# Side-chain swaps in a minibinder for a YbaB/EbfC family protein

The target is a YbaB/EbfC family nucleoid-associated protein from Actinomadura.

Target sequence: MLETERAVTDYVNQLSNLGNEQRLIRITQKIRPGLGTIEVDGDGRLLHVSLDRDALMTSDRKALGRRILEALAAARTEASAHYKQEAARITRRNRV

Starting minibinder: MDDEERKELALEILQAFKAIFLAVPPERDPATVKAAAKAYQEAKVELNKAKPEDYDKVENKVLDILEAASKALGVRVEIEDSGEDEEE

Backbone model:
Amino acid sequence: MLETERAVTDYVNQLSNLGNEQRLIRITQKIRPGLGTIEVDGDGRLLHVSLDRDALMTSDRKALGRRILEALAAARTEASAHYKQEAARITRRNRV
Amino acid sequence: MDDEERKELALEILQAFKAIFLAVPPERDPATVKAAAKAYQEAKVELNKAKPEDYDKVENKVLDILEAASKALGVRVEIEDSGEDEEE
């Protein structure tokens, strides 16, 4: 009984620590086509957007907002995949 | 580049900032989000009211307003020229 309570506590602590570590991750995605880049953390929070002025002037300027949102969605998918992989590893490590 | 094309670029930049502001998740600070919405509207008004001979000055002002708002949301936004030898 004590060991079950400790095992649950350790599992919860590992997941909480994963959440904190996830915030330190940086994921960069390109804003297609060649318009710039975006960067999110592991929670999918937008941190940085870099736009190339010349690309904006010579390419599909009308879709810029949509392209940014597409890049953001891809970055958030990558962040979610990383969290899921690490959480699965923690679950496997917490006993058979 | 003619004045119409310069105005269109400024409007596209404004739309990009709008997309950025709406995409800031999680929304942690309603006051900061409200301030960003006000900054967007202020920049839009400045751009719409500007005369073509003033677009250089107004573009800089609009970018300053939007950059400050995005920084307050915790997002750094930069617009870079491909001819980077003009910047130090």
């Amino acid at each position: 009984m004590l060991e079950t309570e400790r095992a649950v506590t350790d599992y919860v602590n590992q997941l909480s620590n994963l959440g904190n570590e996830q915030r330190l991750i940086r994921i960069t995605q390109k804003i297609r086509p060649g318009l710039g880049t975006i960067e999110v953390d592991g929670d999918g929070r937008l941190l940085h957007v870099s736009l190339d002025r010349d690309a904006l002037m010579t390419s599909d300027r009308k879709a810029l907002g949509r392209r940014i949102l597409e890049a953001l969605a891809a970055a958030r998918t990558e962040a979610s995949a990383h969290y899921k992989q690490e959480a699965a590893r923690i679950t496997r490590r917490n006993r058979v | 580049m003619d004045d119409e094309e310069r105005k269109e670029l400024a409007l596209e930049i404004l739309q990009a900032f709008k997309a950025i502001f709406l995409a800031v998740p999680p929304e942690r600070d309603p006051a900061t989000v409200k301030a960003a919405a006000k900054a967007y509207q202020e920049a839009k008004v400045e751009l719409n009211k500007a005369k073509p001979e003033d677009y250089d000055k107004v573009e800089n002002k609009v970018l300053d307003i939007l950059e400050a708002a995005s920084k307050a949301l915790g997002v750094r936004v930069e617009i870079e020229d491909s001819g980077e030898d003009e910047e130090e």

All structures and binding outcomes here are computer predictions, not laboratory measurements.

## Val77Trp + Glu80Val

In simulations, the Val77Trp + Glu80Val candidate binds about as favorably as the starting design, which is retained. Both swaps lie in the binder's strand. Val77 only grazes the target's Val49, whereas the larger tryptophan rests against Val49 and Leu51, without evident overall benefit. Position 80 keeps its hydrogen bonds to the target's Leu51 and Arg53, since these join backbone to backbone and need no particular side chain.

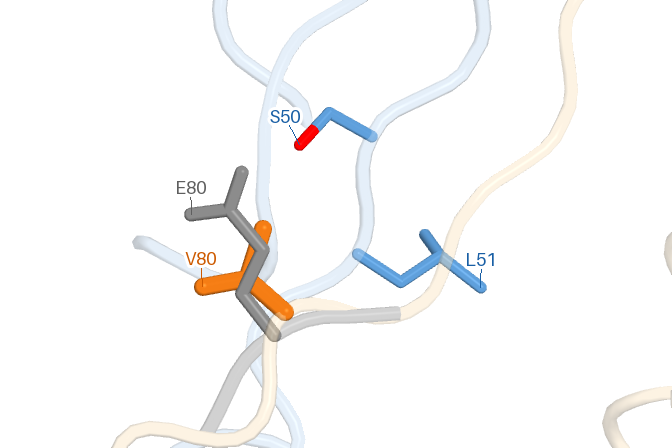
Glu80Val beside the target's Ser50 and Leu51, with the old side chain in gray, the new one in orange and target residues in blue. In every panel, a dashed line is a polar contact in that particular model; only those that persist from model to model count as bonds in the text.

## Ile20Ser

Introduce Ile20Ser, and predicted binding declines. Ile20, in the binder's first helix, sits against the target's Leu46 and Val49. With serine, the complex cannot be modelled reliably, so new contacts are unknown. A small polar side chain probably leaves this hydrophobic patch poorly covered.

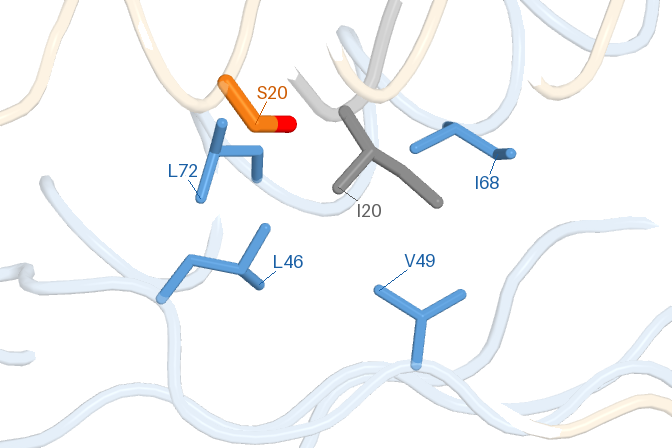
Ile20Ser with the target's Leu46, Val49, Ile68 and Leu72.

## Ala16Phe + Ile79Val

If the binder undergoes Ala16Phe + Ile79Val, the complex is expected to form less readily. Ala16, in the first helix, touches the target's Leu64, while Ile79, in the strand, meets its Leu51 and Arg53. No dependable arrangement emerges for this candidate. Phenylalanine may crowd the interface, or the shorter valine may leave a gap, but the pair cannot tell us which swap is responsible.

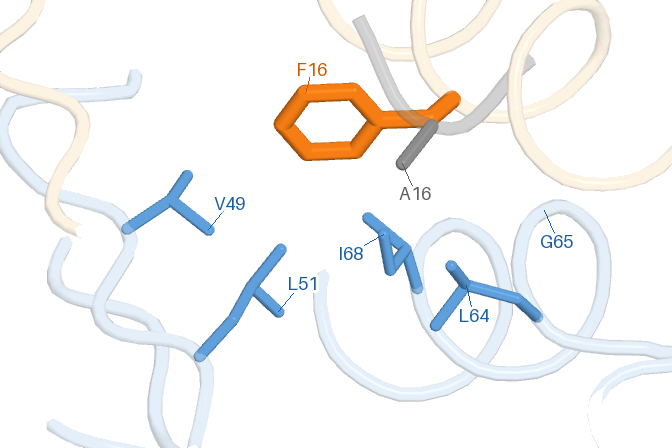
Ala16Phe with the target's Val49, Leu51, Leu64, Gly65 and Ile68.

## Glu8Asp

Compared with the best design so far, Glu8Asp gives an essentially flat computed outcome. The swap shortens an acidic side chain in the first helix while preserving its charge. Both versions only brush the target's Arg61, so there seems little to lose.

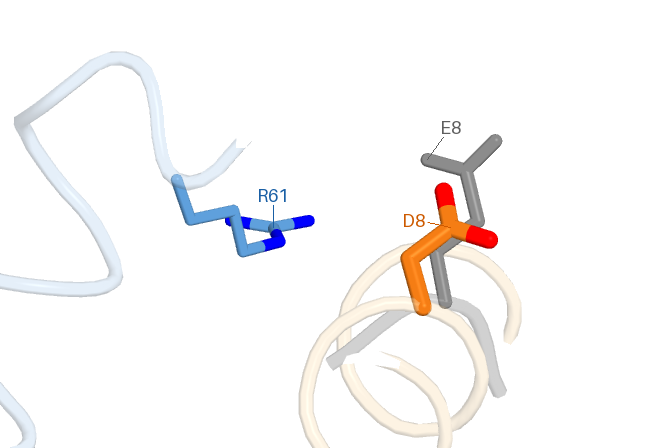
Glu8Asp near the target's Arg61.

## Asn48Asp

After Asn48Asp, predicted binding appears unchanged. Neither the amide nor the acid at this position in the binder's second helix makes lasting contact with the target. Elsewhere, the binder's Glu8 settles against the target's Arg61 and its Asp81 stops packing against the target's Arg53, with no apparent net effect.

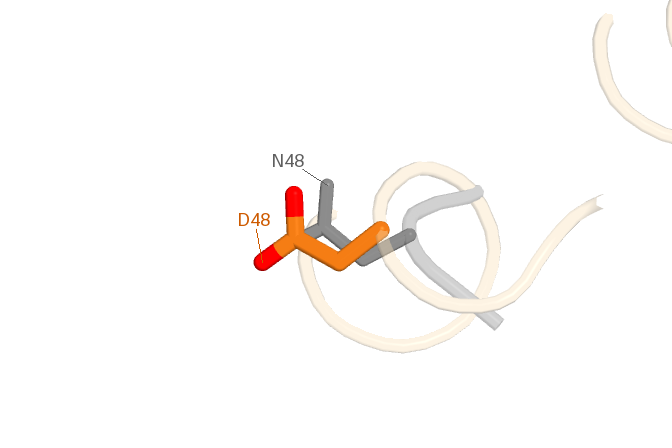
Asn48Asp, with no target residue close enough to be drawn.

## Leu11Glu

The Leu11Glu candidate behaves in the model as a greatly improved binder and becomes the best design so far. Neither residue at this first-helix position steadily touches the target. The binder's Asp81 loses its packing against the target's Arg53, but that also happens in candidates with unchanged outcomes. The contacts therefore do not explain the gain. One possibility is that a polar side chain suits this spot better than a hydrophobic one. Later candidates carry Glu11 forward.

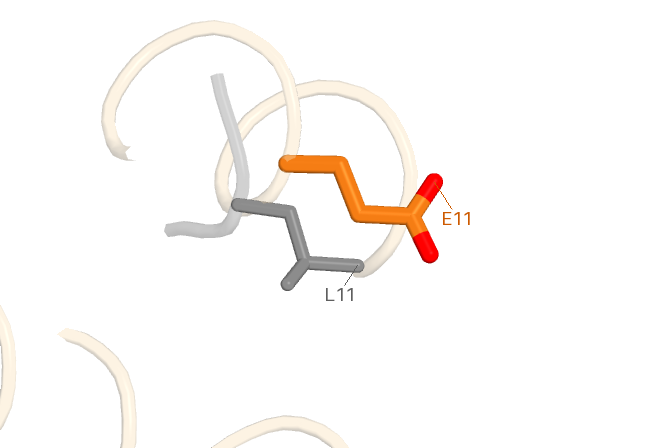
Leu11Glu, with no target residue close enough to be drawn.

## Ala23Gly

Simulations have the Ala23Gly candidate binding less favorably than the best design so far. The backbone at this first-helix position still hydrogen-bonds to the target's Arg76, but the binder's Ile20 loses contact with the target's Ile68. Glycine makes helices more flexible, which may loosen the neighboring hydrophobic packing.

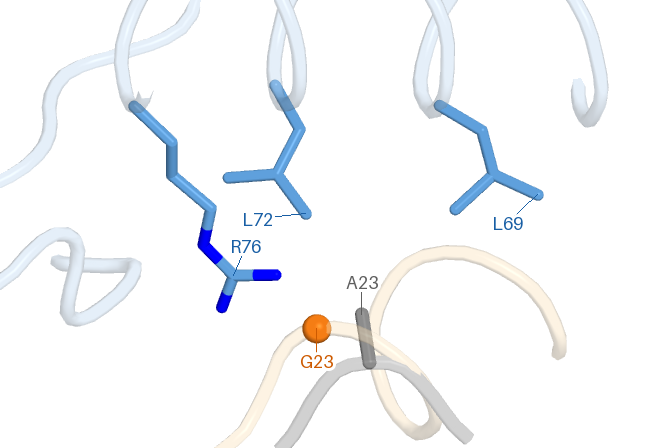
Ala23Gly with the target's Leu69, Leu72 and Arg76.

## Glu78Ser

Introducing Glu78Ser brings a decline in predicted binding. In the binder's strand, serine retains the hydrogen bond to the target's His48 and the backbone pairing with Val49 and Leu51, but lacks glutamate's packing against His48. The binder's Val77 also loses touch with the target's Val49, although the binder's Arg76 gains a hydrogen bond to His48. Reduced packing may account for the decline in this setting.

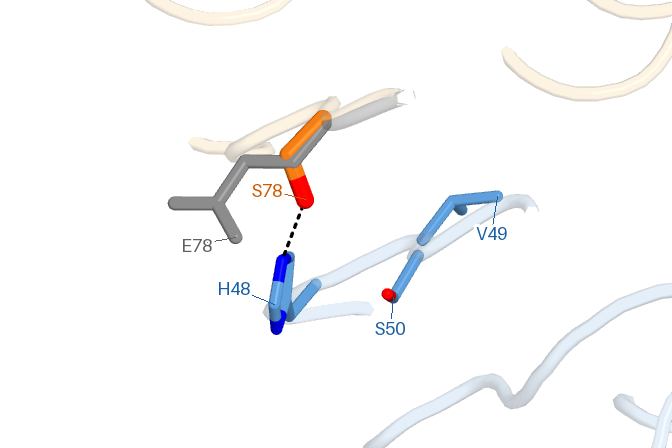
Glu78Ser with the target's His48, Val49 and Ser50.

## Glu12Asn + Glu80Leu

With Glu12Asn + Glu80Leu, the complex is predicted to form more readily, making this the best design so far. In the first helix, Glu12 lies against the target's Lys62 and hydrogen-bonds to the backbone of Ala63 and Leu64. Asn12 instead bonds to the backbone of Leu56 and Ser59, bonds to Arg61, and nestles against Arg61 and Leu64. Its amide can both donate and accept hydrogen bonds, which plausibly suits this pocket.

Nearby contacts shift too. The binder's Glu11 and Gln15 now meet the target's Arg61, while its Leu9 moves from Arg61 to Arg53. Its Ala16 and Ala19 lose the target's Leu64 and Leu69, respectively. Leu80 preserves the strand's backbone pairing. The visible changes center on position 12, but neither swap is tested alone, and both are carried forward.

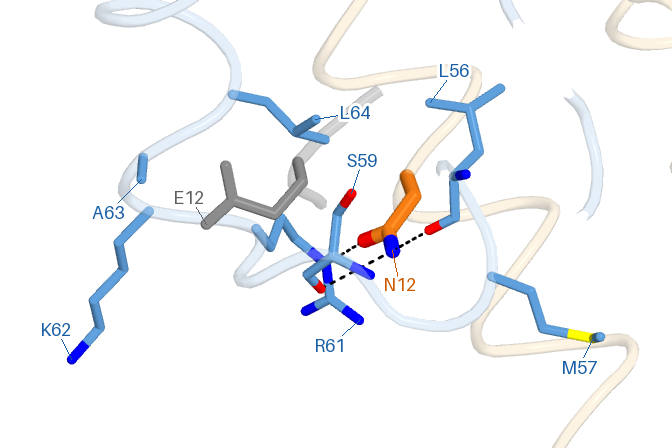
Glu12Asn with target residues including Leu56, Ser59, Arg61, Lys62 and Leu64.

## Lys34Ala

The computed outcome for Lys34Ala is about level with the best design so far. The swap removes a positive charge from the binder's second helix, where neither residue engages the target. That charge appears dispensable.

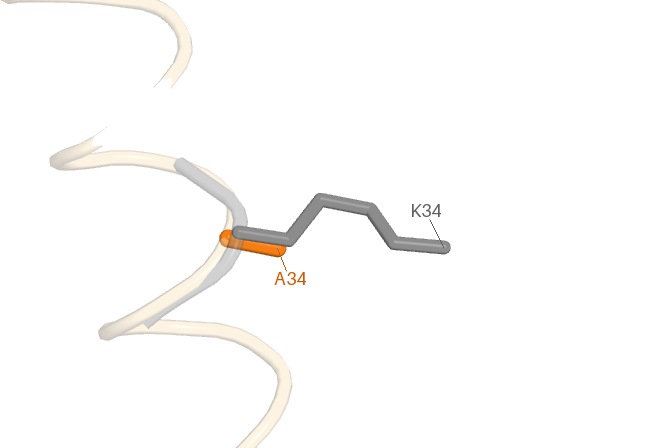
Lys34Ala, with no target residue close enough to be drawn.

## Asn12Thr + Ala23Met

Binding after Asn12Thr + Ala23Met is provisionally predicted to be unchanged. Thr12 keeps a hydrogen bond to the target's Arg61 and rests on Leu56, but gives up asparagine's bonds to the target backbone. Farther along the helix, Ala23 has only glancing contacts, whereas the long, nonpolar Met23 reaches the target's Ile68, Leu69 and Leu72. A gain may offset a loss, or both swaps may matter little.

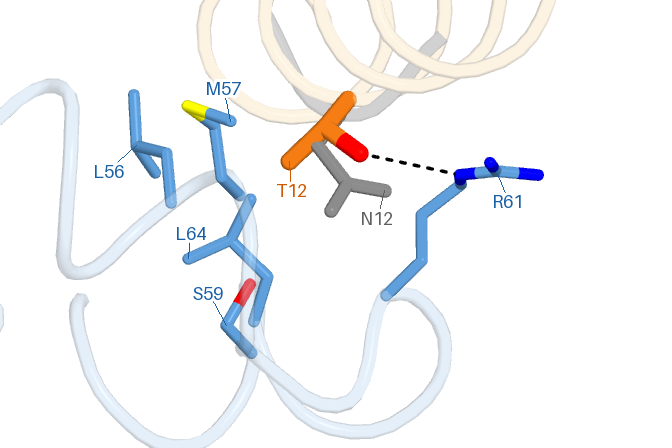
Asn12Thr with the target's Leu56, Met57, Ser59, Arg61 and Leu64.

## Glu8Thr + Lys34Ala

Modelled binding of Glu8Thr + Lys34Ala is equivalent to that of the best design so far. In that design, Glu8 forms a salt bridge with the target's Arg61, while Thr8 merely skims Met57 and Arg61. The binder's Glu11 takes over the bridge, which may cushion the loss. Position 34 again stays clear of the target.

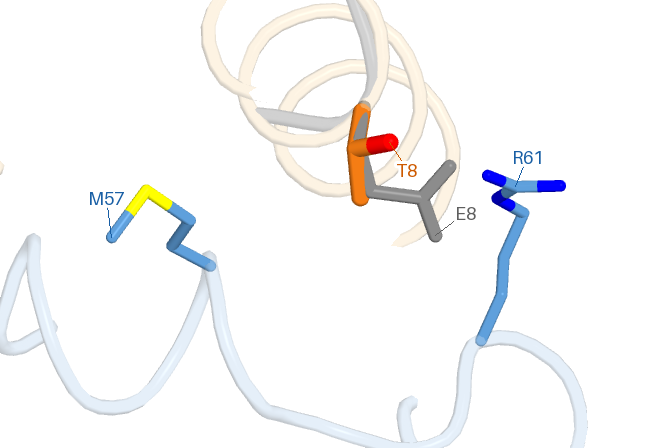
Glu8Thr near the target's Met57 and Arg61.

## Glu8Thr + Glu78Ser

In simulations, Glu8Thr + Glu78Ser binds about as favorably as the best design so far. The binder's Glu11 again replaces Glu8 in the salt bridge to the target's Arg61. Ser78 keeps the bond to the target's His48 and the backbone pairing. Unlike in the earlier Glu78Ser test, glutamate has no steady packing against His48 to lose, which may explain the different result, though the accompanying swap clouds the comparison.

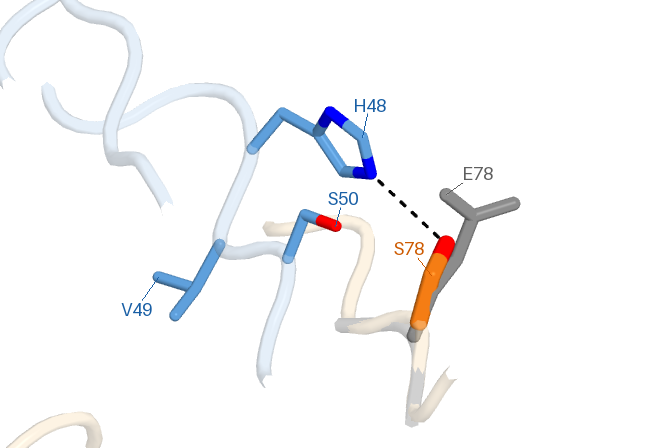
Glu78Ser beside the target's His48, Val49 and Ser50.

## Pro30Ala

Introduce Pro30Ala, and predicted binding hardly shifts. Neither residue at this position in the binder's second helix has a persistent target contact. Proline's rigid ring seems unnecessary for maintaining the interface.

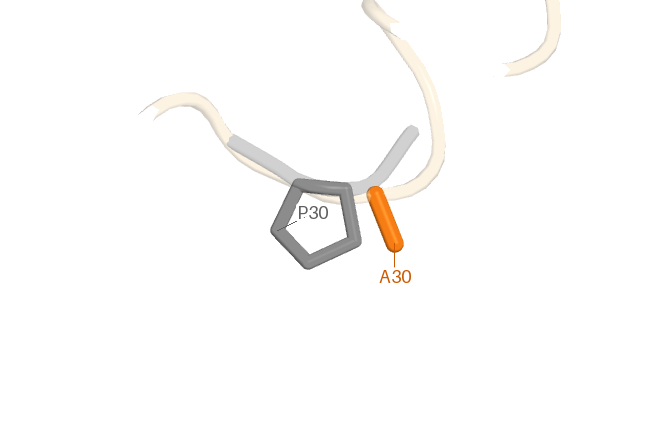
Pro30Ala, with no target residue close enough to be drawn.

## Leu66Ala

If the binder undergoes Leu66Ala, the complex is expected to form far less readily. Position 66, in the third helix, has no steady target contact with either side chain, yet the binder's Val77 loses its hold on the target's Val49. Leucine may support the binder's own core, so that trimming it disturbs the strand indirectly.

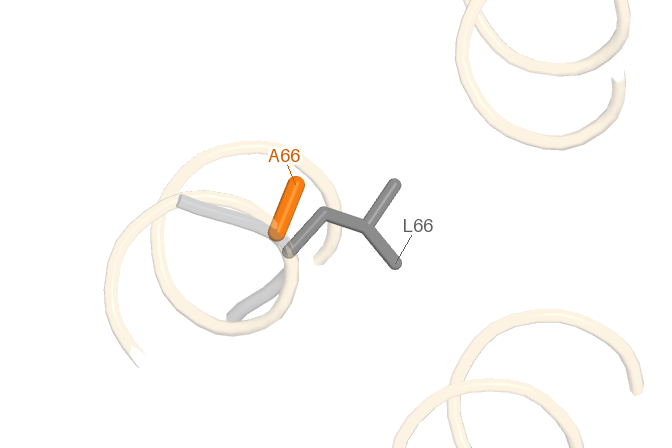
Leu66Ala, with no target residue close enough to be drawn.

## Glu8Phe + Glu27Asp

Against the best design so far, Glu8Phe + Glu27Asp yields a roughly flat computed result. Phe8 lays its ring against the target's Met57 and Arg61, leaving the salt bridge to the binder's Glu11. In a binder loop, Asp27 forms a salt bridge with the target's Arg45, where Glu27 has no stable contact. Additional contacts do not necessarily improve the prediction.

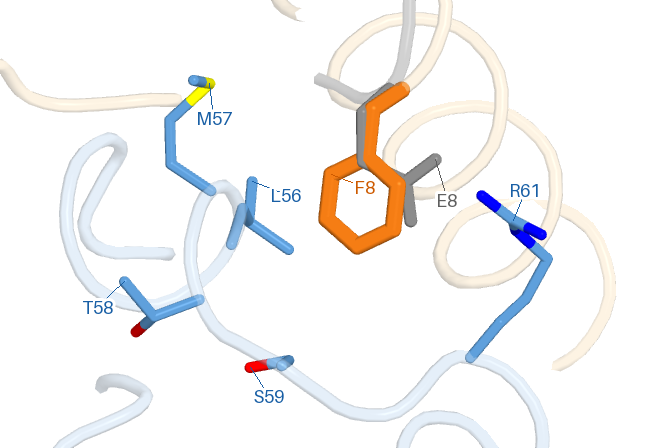
Glu8Phe with the target's Leu56, Met57, Thr58, Ser59 and Arg61.

## Glu11Lys + Leu80Lys

Predicted binding after Glu11Lys + Leu80Lys seems unchanged. Like glutamate, Lys11 lies against the target's Arg61, although it brings two positive charges close together. Lys80 preserves the backbone bonds to the target's Leu51 and Arg53. Tolerance of this reversal suggests that the earlier gain at position 11 owes more to replacing leucine with a polar residue than to negative charge.

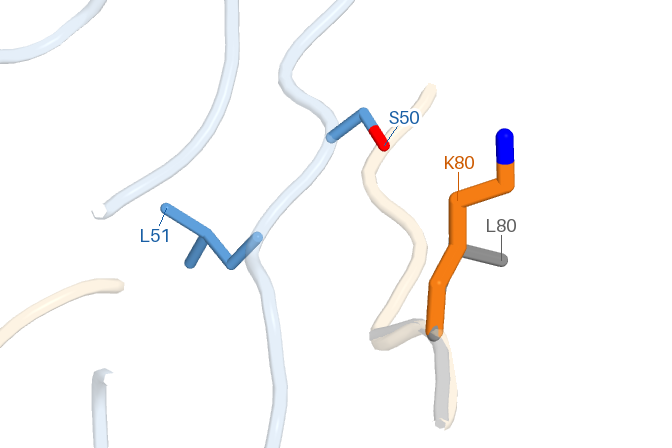
Leu80Lys beside the target's Ser50 and Leu51.

## Ser82Pro

In the model, Ser82Pro behaves much like the best design so far. In the loop after the binder's strand, serine lightly touches the target's Asp52 and Asp54, while proline's ring sits against Arg53 and Asp54. This closer contact at the interface's edge appears to add little.

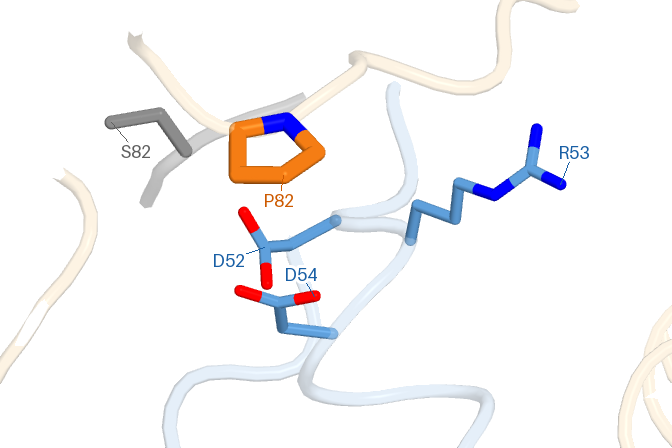
Ser82Pro with the target's Asp52, Arg53 and Asp54.

## Glu27Ser + Ala69Leu

Simulations show Glu27Ser + Ala69Leu binding far less favorably than the best design so far. Neither the loop position 27 nor the third-helix position 69 steadily contacts the target, before or after. The binder's Asn12 loses its bond to the backbone of the target's Ser59, while its Glu5 gains contact with the target's Met57. A bulky Leu69 could distort the binder's fold, but the contacts leave the cause unclear and neither swap is isolated.

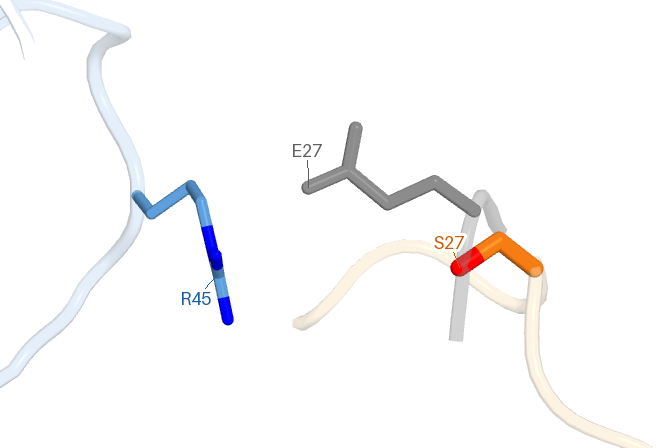
Glu27Ser near the target's Arg45.

## The resulting design

The best design overall carries Leu11Glu + Glu12Asn + Glu80Leu. It is predicted to bind far better than the starting design, with a confidently modelled interface.

Final sequence: MDDEERKELAENILQAFKAIFLAVPPERDPATVKAAAKAYQEAKVELNKAKPEDYDKVENKVLDILEAASKALGVRVEILDSGEDEEE

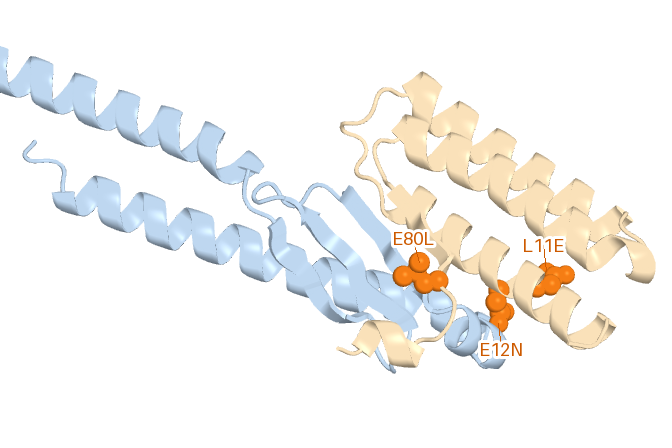
The whole final complex, with the target in pale blue, the binder in pale orange and the side chains that differ from the start as orange spheres.

## What the predictions favor

The predictions favor a binder that pairs a strand with the target's strand and lays a helix alongside. Binder positions 76, 78 and 80 make backbone bonds to the target's Leu47, Val49, Leu51 and Arg53. Position 80 accepts varied side chains, while glutamate is the safer choice at 78. Nonpolar Val75, Val77 and Ile79 add packing, and the binder's acidic Glu59 and Asp81 form salt bridges with the target's Arg53.

Along the first helix, the predictions favor a substantial hydrophobic residue at 20, facing the target's Val49, with Leu9 covering the target's Leu56 and Met57. Near the target's Arg61, they favor a polar residue at 11 and a compact hydrogen-bonding one at 12, such as asparagine. Position 8 is permissive, at least with Glu11 present.

The swaps to avoid are serine at 20, glycine at 23 and alanine at 66, along with the pairs Ala16Phe + Ile79Val and Glu27Ser + Ala69Leu. Predicted binding depends both on the residues that meet the target and on some that never steadily touch it.